# Fitting a minibinder to a strand and its neighboring helices

An exposed protein strand poses a chemical problem: its backbone offers hydrogen bonds that water can already supply, so a binder must match them and suit the surrounding side chains too. On this target, a C2 domain-containing protein from Candidatus Pacearchaeota (possibly just one domain of it), those surroundings mix oily, polar and charged groups. All structures and binding effects described here are computed, not measured.

Target sequence: MRIIGIKFKKISAEKFKEEQKNIELKSNFTLKEVEKDNKISKLSVNPVYNFNFVYLIDYDDIASLVFEGSVYIEVEEDKVKEIEKNKNNVDNDLKKMILDFVLSKTYIESLHLEERLGLPFHIRPPQVTFQKSNDSKDKKDK

Starting minibinder: MSNSVTIYDRYLSDGSVIISFRDEDGRVLARMRAKVPPEKAEELERVVLSLMVDAYDKLLELAKRDKKAGREYLREVFKGVDKLGLEPEPV

Predicted structure:
Amino acid sequence: MRIIGIKFKKISAEKFKEEQKNIELKSNFTLKEVEKDNKISKLSVNPVYNFNFVYLIDYDDIASLVFEGSVYIEVEEDKVKEIEKNKNNVDNDLKKMILDFVLSKTYIESLHLEERLGLPFHIRPPQVTFQKSNDSKDKKDK
Amino acid sequence: MSNSVTIYDRYLSDGSVIISFRDEDGRVLARMRAKVPPEKAEELERVVLSLMVDAYDKLLELAKRDKKAGREYLREVFKGVDKLGLEPEPV
């Protein structure tokens, strides 16, 4: 099986109130409908399936980021029956492949949206140190 | 549940993160703690969500009966990701 593309239907970010300390972030990834895409399948050697997803980053009652869309996967003929049978319980290896792809495609956009809304996505002590210059020294030991 | 994975992150001012895993009722099953530099925060989220795709159902079963068993299971799950420094915490 091979991912051939992604399409976003919704990218939203809303701030409901001002930031508070020690916000707990909820990260949720959900696969929704799994459907054969008849249009794209006509253009492909193998059947193409649409995996609908929702990726939610929830800042409690402060803010919400939502990415909704579809991942398109080319499915070999000998695996089509398994996909059709397990639409409500997608194989874990396939779930991880889709999850990893969605996270890679949303990472920078989520940071951008959080910055624009003034959300504390990564509230950490400032790394303002006197080692900012990329001098000839090696980086600190980890 | 079967097509969904969830984690809860709390980033603290000292640079640490507390990751909580909850059941459908919001009850905490287990916690992990790590100190994570900002450049590794994306890797942390990706790795944790991915591992919990495999691990959530067993964690749910173990932790509902015995929180200590849940913590020990998480230690086993995350043993191979020592570069992130994740350690189980008491709930």

The 91-residue binder runs its first strand along the target's Leu25 to Leu31 and lays its first helix against the target's helical face. Each round mutates the current lead, initially this starting design.

## 1. What does isoleucine 7 to valine do?

Binder Ile7 pairs its backbone with target Ser27. The mutation is predicted to be severely damaging. Valine keeps that pairing, so the contacts do not explain why this small trim costs so much.

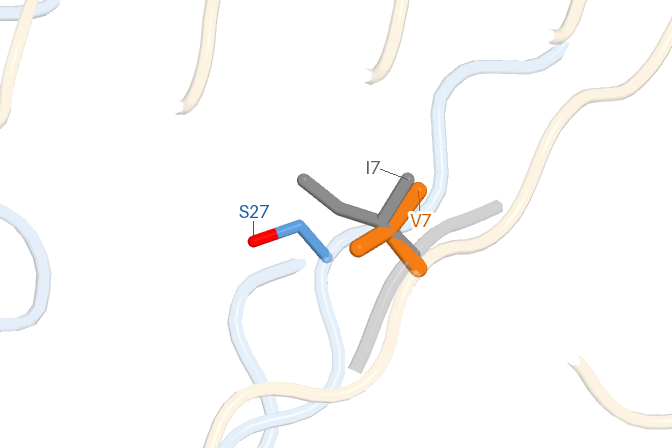
Isoleucine 7 to valine beside target Ser27, with the old side chain gray, the new one orange and target residues blue. Throughout, dashed lines are the polar contacts of just the one model drawn; only those that persist from model to model count as bonds in the text.

## 2. How does leucine 49 to isoleucine fare?

Leu49, on the binder helix, rests against target Leu99 and Leu103. Its isomer underperforms badly in silico, and no reliable binding arrangement emerges. Isoleucine branches closer to the backbone, which may be an awkward shape here.

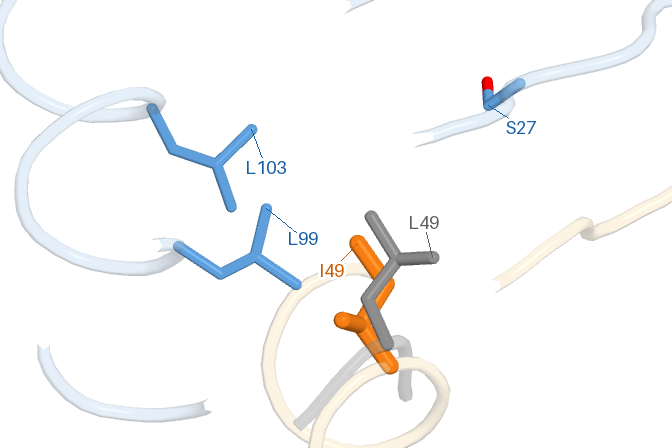
Leucine 49 to isoleucine, with target Ser27, Leu99 and Leu103.

## 3. What follows from tyrosine 11 to leucine?

Binder Tyr11 lies against target Arg124. The variant is far inferior by the score. Leucine pairs its backbone with target Ile23 but gives up the arginine contact, suggesting that a broad aromatic ring suits this spot better.

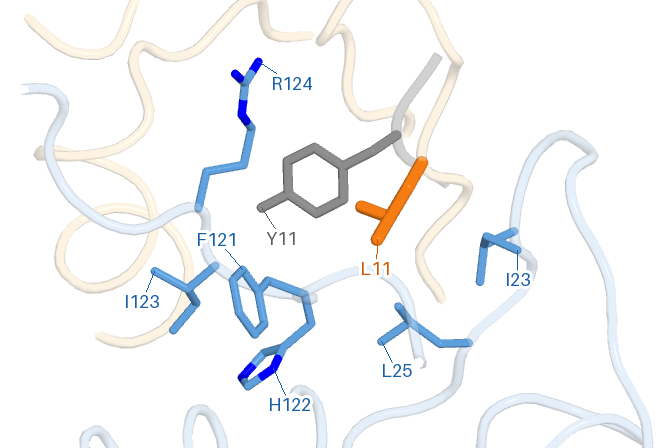
Tyrosine 11 to leucine, with target Ile23, Leu25, His122 and Arg124.

## 4. What happens with aspartate 9 to tyrosine?

Binder Asp9 meets the target through backbone pairing with Leu25. The mutation is predicted to be advantageous, and this variant becomes the current lead. Tyrosine keeps the pairing, leans on target Leu25 and His122, and hydrogen bonds to Ser27 and the His122 backbone. A larger, uncharged side chain probably fits beside Leu25 better than a water-loving carboxylate.

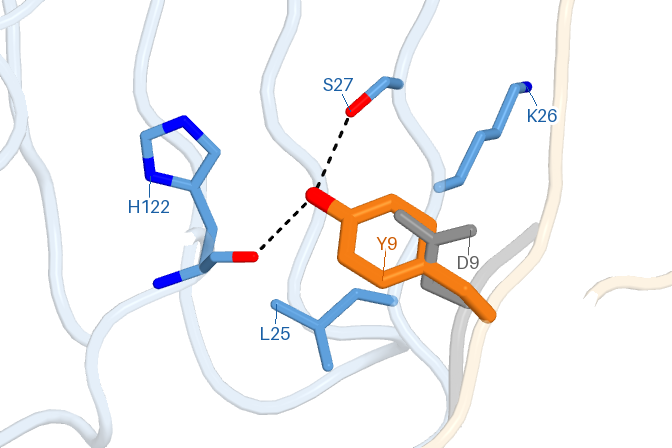
Aspartate 9 to tyrosine, with target Leu25, Lys26, Ser27 and His122.

## 5. How do serine 4 to histidine and arginine 22 to leucine combine?

Binder Ser4 hydrogen bonds to target Asn28 and Thr30, while binder Arg22 forms a salt bridge with target Glu24. Together the mutations underperform heavily in silico. Histidine touches Thr30 without those hydrogen bonds, and leucine makes no lasting target contact. Either loss could be responsible.

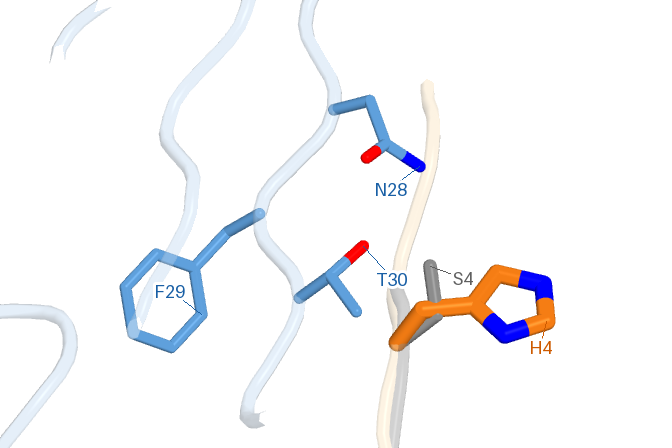
Serine 4 to histidine, with target Asn28, Phe29 and Thr30.

## 6. What is the effect of leucine 49 to lysine?

In the current lead, binder Leu49 contacts target Leu99. The prediction for lysine is strongly damaging. It still reaches Leu99 and hydrogen bonds to target Ser27, but binder Glu45 loses contacts with target Ser27 and His122. Placing a charge in this oily patch likely costs more than the new bond repays.

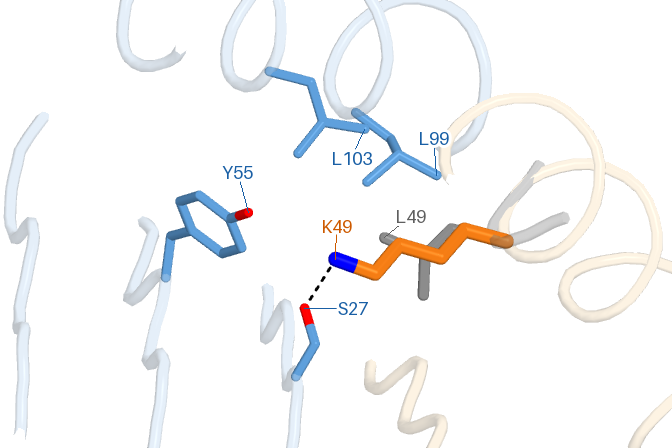
Leucine 49 to lysine, with target Ser27, Tyr55, Leu99 and Leu103.

## 7. What comes of serine 4 to tyrosine with alanine 41 to valine?

Binder Ser4 bonds to target Asn28 and Thr30, and binder Ala41 sits against target Arg124. By the score, the pair is greatly inferior, and the model cannot place the binder with confidence. Both mutations add bulk, so crowding at either site is plausible.

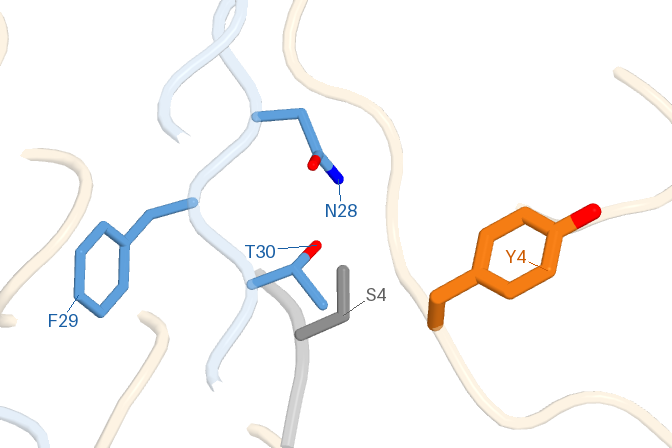
Serine 4 to tyrosine, overlaid on the earlier design's pose, with target Asn28, Phe29 and Thr30.

## 8. How do valine 5 to arginine and proline 38 to serine fare?

Binder Val5 pairs its backbone with target Phe29, and binder Pro38 touches target Pro126. The combination is predicted to be damaging. Serine contacts Pro126 and Gln127, while arginine keeps the pairing but approaches target Lys95. Repulsion between those positive charges may contribute, though neither mutation is tested alone.

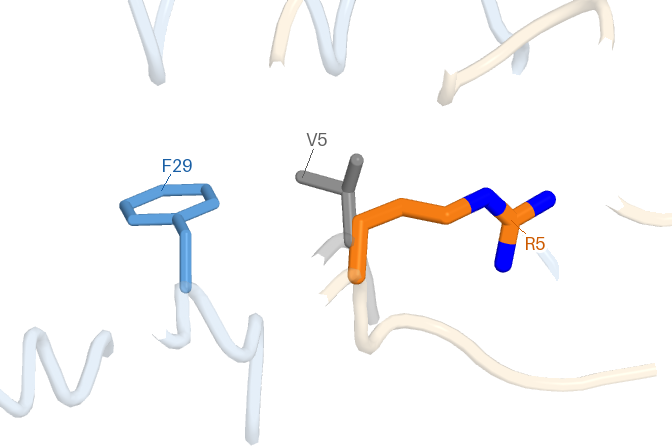
Valine 5 to arginine beside target Phe29.

## 9. What does arginine 22 to aspartate do?

Binder Arg22 reaches from the second strand to its salt bridge with target Glu24. Aspartate underperforms by a wide margin in silico. It holds no stable contact with the target. With only this position changed, the likely cause is trading an attractive charge for one that matches Glu24.

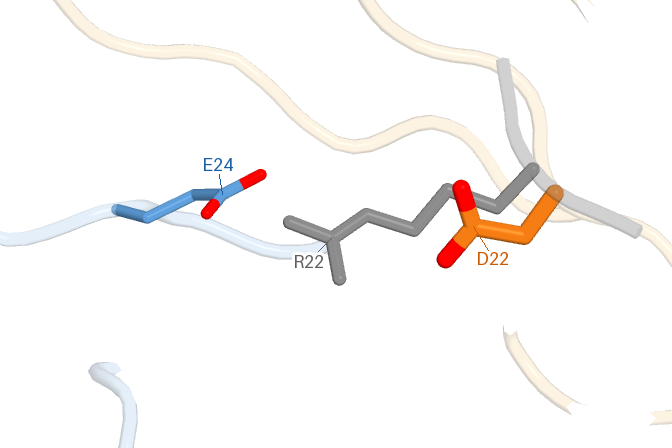
Arginine 22 to aspartate near target Glu24.

## 10. How does tyrosine 9 to methionine compare?

Binder Tyr9 touches target Leu25 and hydrogen bonds to Ser27 and the His122 backbone. The mutation is predicted to be tolerated, scoring about level, and tyrosine stays. Methionine retains only the backbone pairing with Leu25. The earlier gain may therefore owe more to removing aspartate than to the ring's particular contacts.

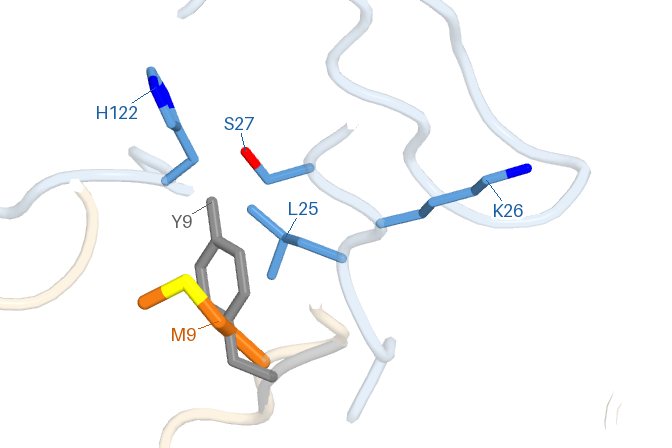
Tyrosine 9 to methionine, with target Leu25, Lys26, Ser27 and His122.

## 11. What happens with leucine 49 to threonine?

Binder Leu49 lies against target Leu99. This variant proves far inferior by the score. Threonine still touches Leu99, so merely keeping that contact is not enough. Like isoleucine, it branches beside the backbone, and it also brings a hydroxyl to an oily surface; both features may hurt.

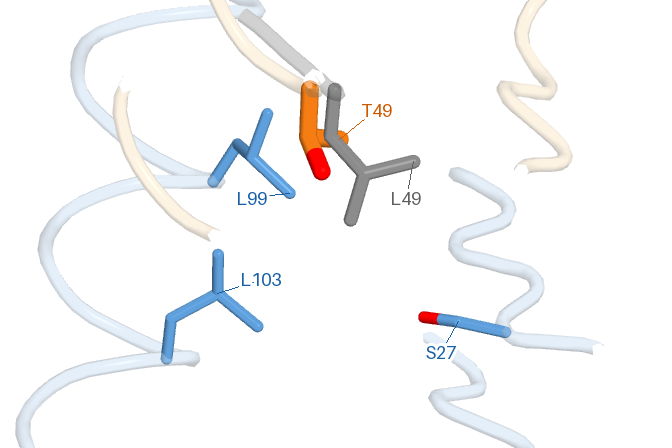
Leucine 49 to threonine, with target Ser27, Leu99 and Leu103.

## 12. What follows from arginine 10 to phenylalanine?

Binder Arg10 only grazes target Asn22, Ile23 and Glu24. The mutation is predicted to be very damaging, leaving no dependable model of the complex. Such light contacts do not explain the result, although positive charge near Glu24 may matter.

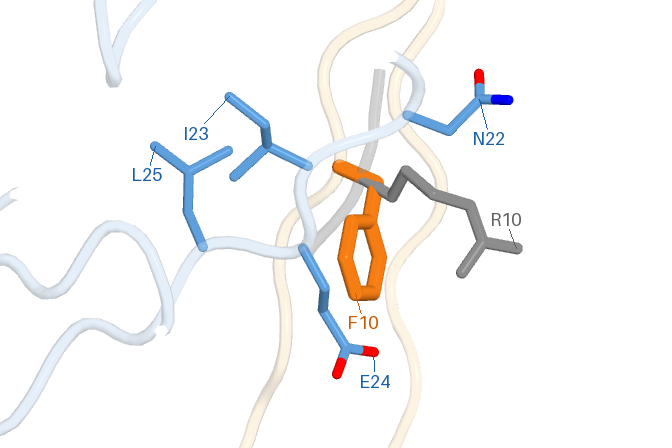
Arginine 10 to phenylalanine, overlaid on the earlier design's pose, with target Asn22, Ile23 and Glu24.

## 13. How do asparagine 3 to threonine and arginine 22 to alanine combine?

Binder Asn3 pairs with and rests on target Leu31, and bonds to the backbone of Asn88 and Val90. Binder Arg22 bridges to target Glu24. The double mutant underperforms in silico. Threonine keeps only the Leu31 backbone pairing, and alanine loses the salt bridge. The blame cannot be divided, but every replacement of Arg22 so far accompanies a decline.

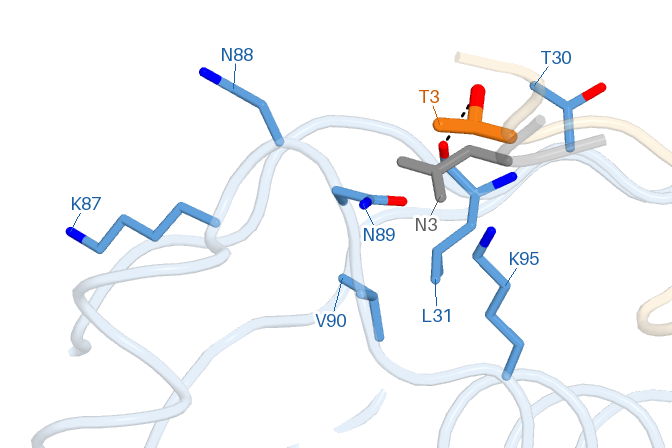
Asparagine 3 to threonine, with target Leu31, Asn88, Val90 and Lys95.

## 14. What comes of glutamate 45 to leucine with leucine 49 to methionine?

Binder Glu45 hydrogen bonds to target Ser27, Tyr55 and His122 and touches Ile123. One helical turn away, binder Leu49 meets target Leu99. The pair outperforms the current lead in silico and replaces it.

Leucine 45 gives up the hydrogen bonds but stays against Ile123, while methionine spans target Ser27, Leu99 and Leu103. Removing a partly buried charge could help, as could a flexible, unbranched side chain that fits the patch. Neither mutation can claim the credit alone.

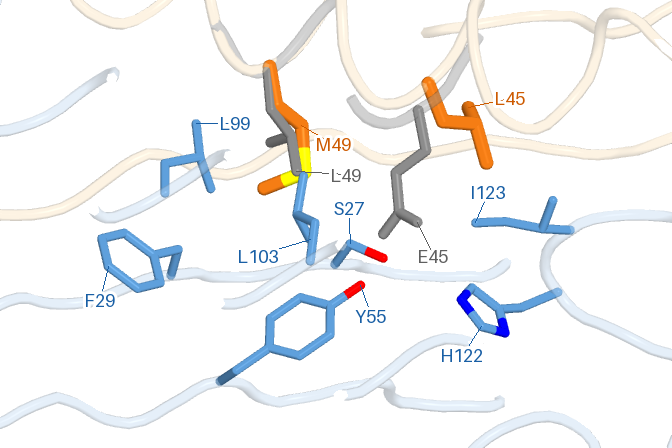
Glutamate 45 to leucine and leucine 49 to methionine, with target Ser27, Tyr55, Leu99, Leu103, His122 and Ile123.

## 15. How do asparagine 3 to lysine and alanine 41 to methionine fare?

Binder Asn3 now contacts target Leu31 and hydrogen bonds to Lys95, while binder Ala41 touches target Arg124. The score barely moves, so the pair is predicted to be tolerated but is not kept. Lysine retains just the Leu31 backbone pairing, and methionine lies against target Ile123. Both positions may be permissive, or their effects may cancel.

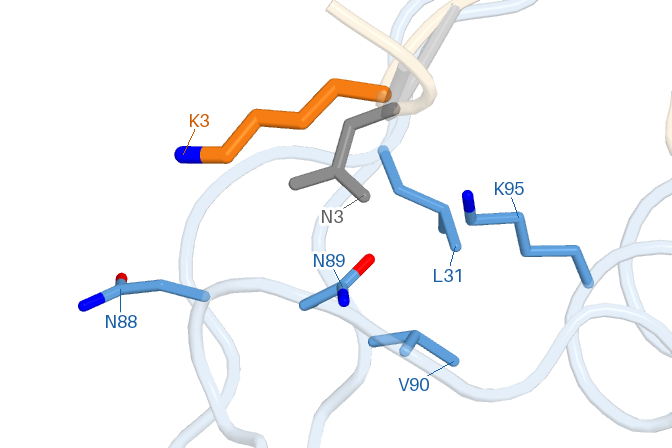
Asparagine 3 to lysine, with target Leu31, Asn88, Val90 and Lys95.

## 16. What is the effect of tyrosine 8 to glutamate?

Binder Tyr8 lies across target Glu24 and Lys26. Glutamate is markedly inferior by the score. It still touches Lys26 but puts negative charge beside Glu24, and the salt bridge from binder Arg22 disappears. Repulsion and the missing ring probably both contribute.

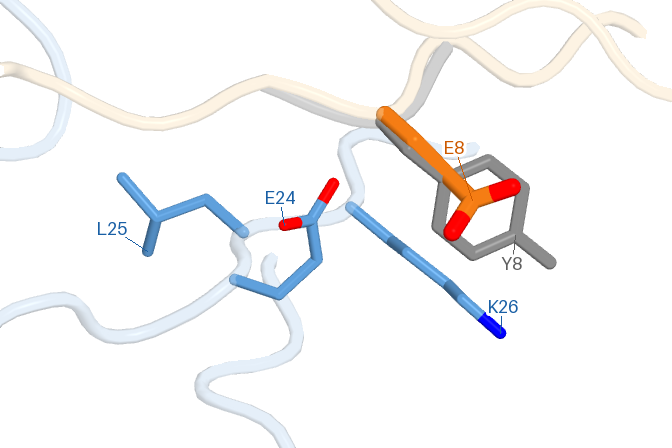
Tyrosine 8 to glutamate, with target Glu24, Leu25 and Lys26.

## 17. What does methionine 49 to glycine do?

Binder Met49 covers target Ser27, Leu99 and Leu103. Removing its side chain is predicted to be damaging. Glycine only brushes Leu99, presumably leaving the oily patch unfilled. The drop is milder than for earlier single mutations here, though those start from different leads.

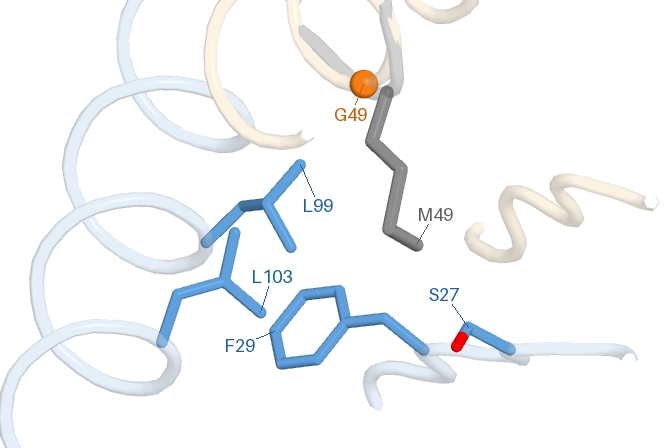
Methionine 49 to glycine, with target Ser27, Phe29, Leu99 and Leu103.

## 18. How does valine 53 to isoleucine compare?

Binder Val53 nestles against target Asn92, Lys95 and Lys96. Isoleucine performs about equally in silico, and valine stays. The larger side chain keeps those contacts and also reaches target Leu99, suggesting spare room that brings little reward when filled.

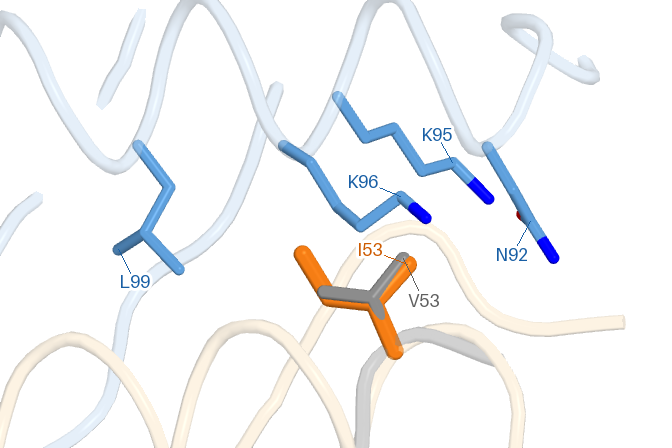
Valine 53 to isoleucine, with target Asn92, Lys95, Lys96 and Leu99.

## What this target wants

The best design comes from round 14 and carries aspartate 9 to tyrosine, glutamate 45 to leucine and leucine 49 to methionine. It is far superior to the start by the score, with a confidently predicted interface.

Final minibinder: MSNSVTIYYRYLSDGSVIISFRDEDGRVLARMRAKVPPEKAEELLRVVMSLMVDAYDKLLELAKRDKKAGREYLREVFKGVDKLGLEPEPV

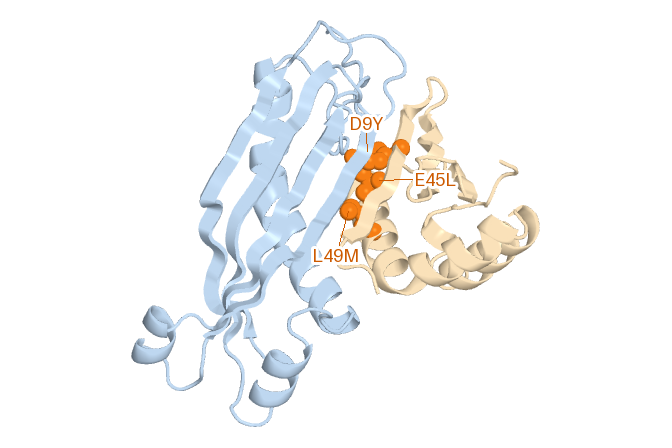
The final complex, with the target pale blue, the binder pale orange and the mutated side chains as orange spheres.

The predictions favor a binder strand whose positions 3, 5, 7 and 9 pair with target Leu31, Phe29, Ser27 and Leu25. Along that strand, they favor isoleucine at 7, tyrosines at 8 and 11, and a sizable uncharged residue at 9. Binder Arg10 and Arg22 are worth keeping near target Glu24. So, less certainly, is binder Ser4, which is only changed alongside other mutations.

On the binder helix, the predictions favor leucine at 45 together with methionine at 49, facing target Ile123, Leu99 and Leu103. Valine or isoleucine serves at 53, beside the salt bridge from binder Asp54 to target Lys96.

The models argue against negative charge at binder positions 8, 9 and 22, and against lysine, glycine or branching next to the backbone at 49. They also caution against trusting conservative swaps, since valine at 7 and isoleucine at 49 are both predicted to be very costly.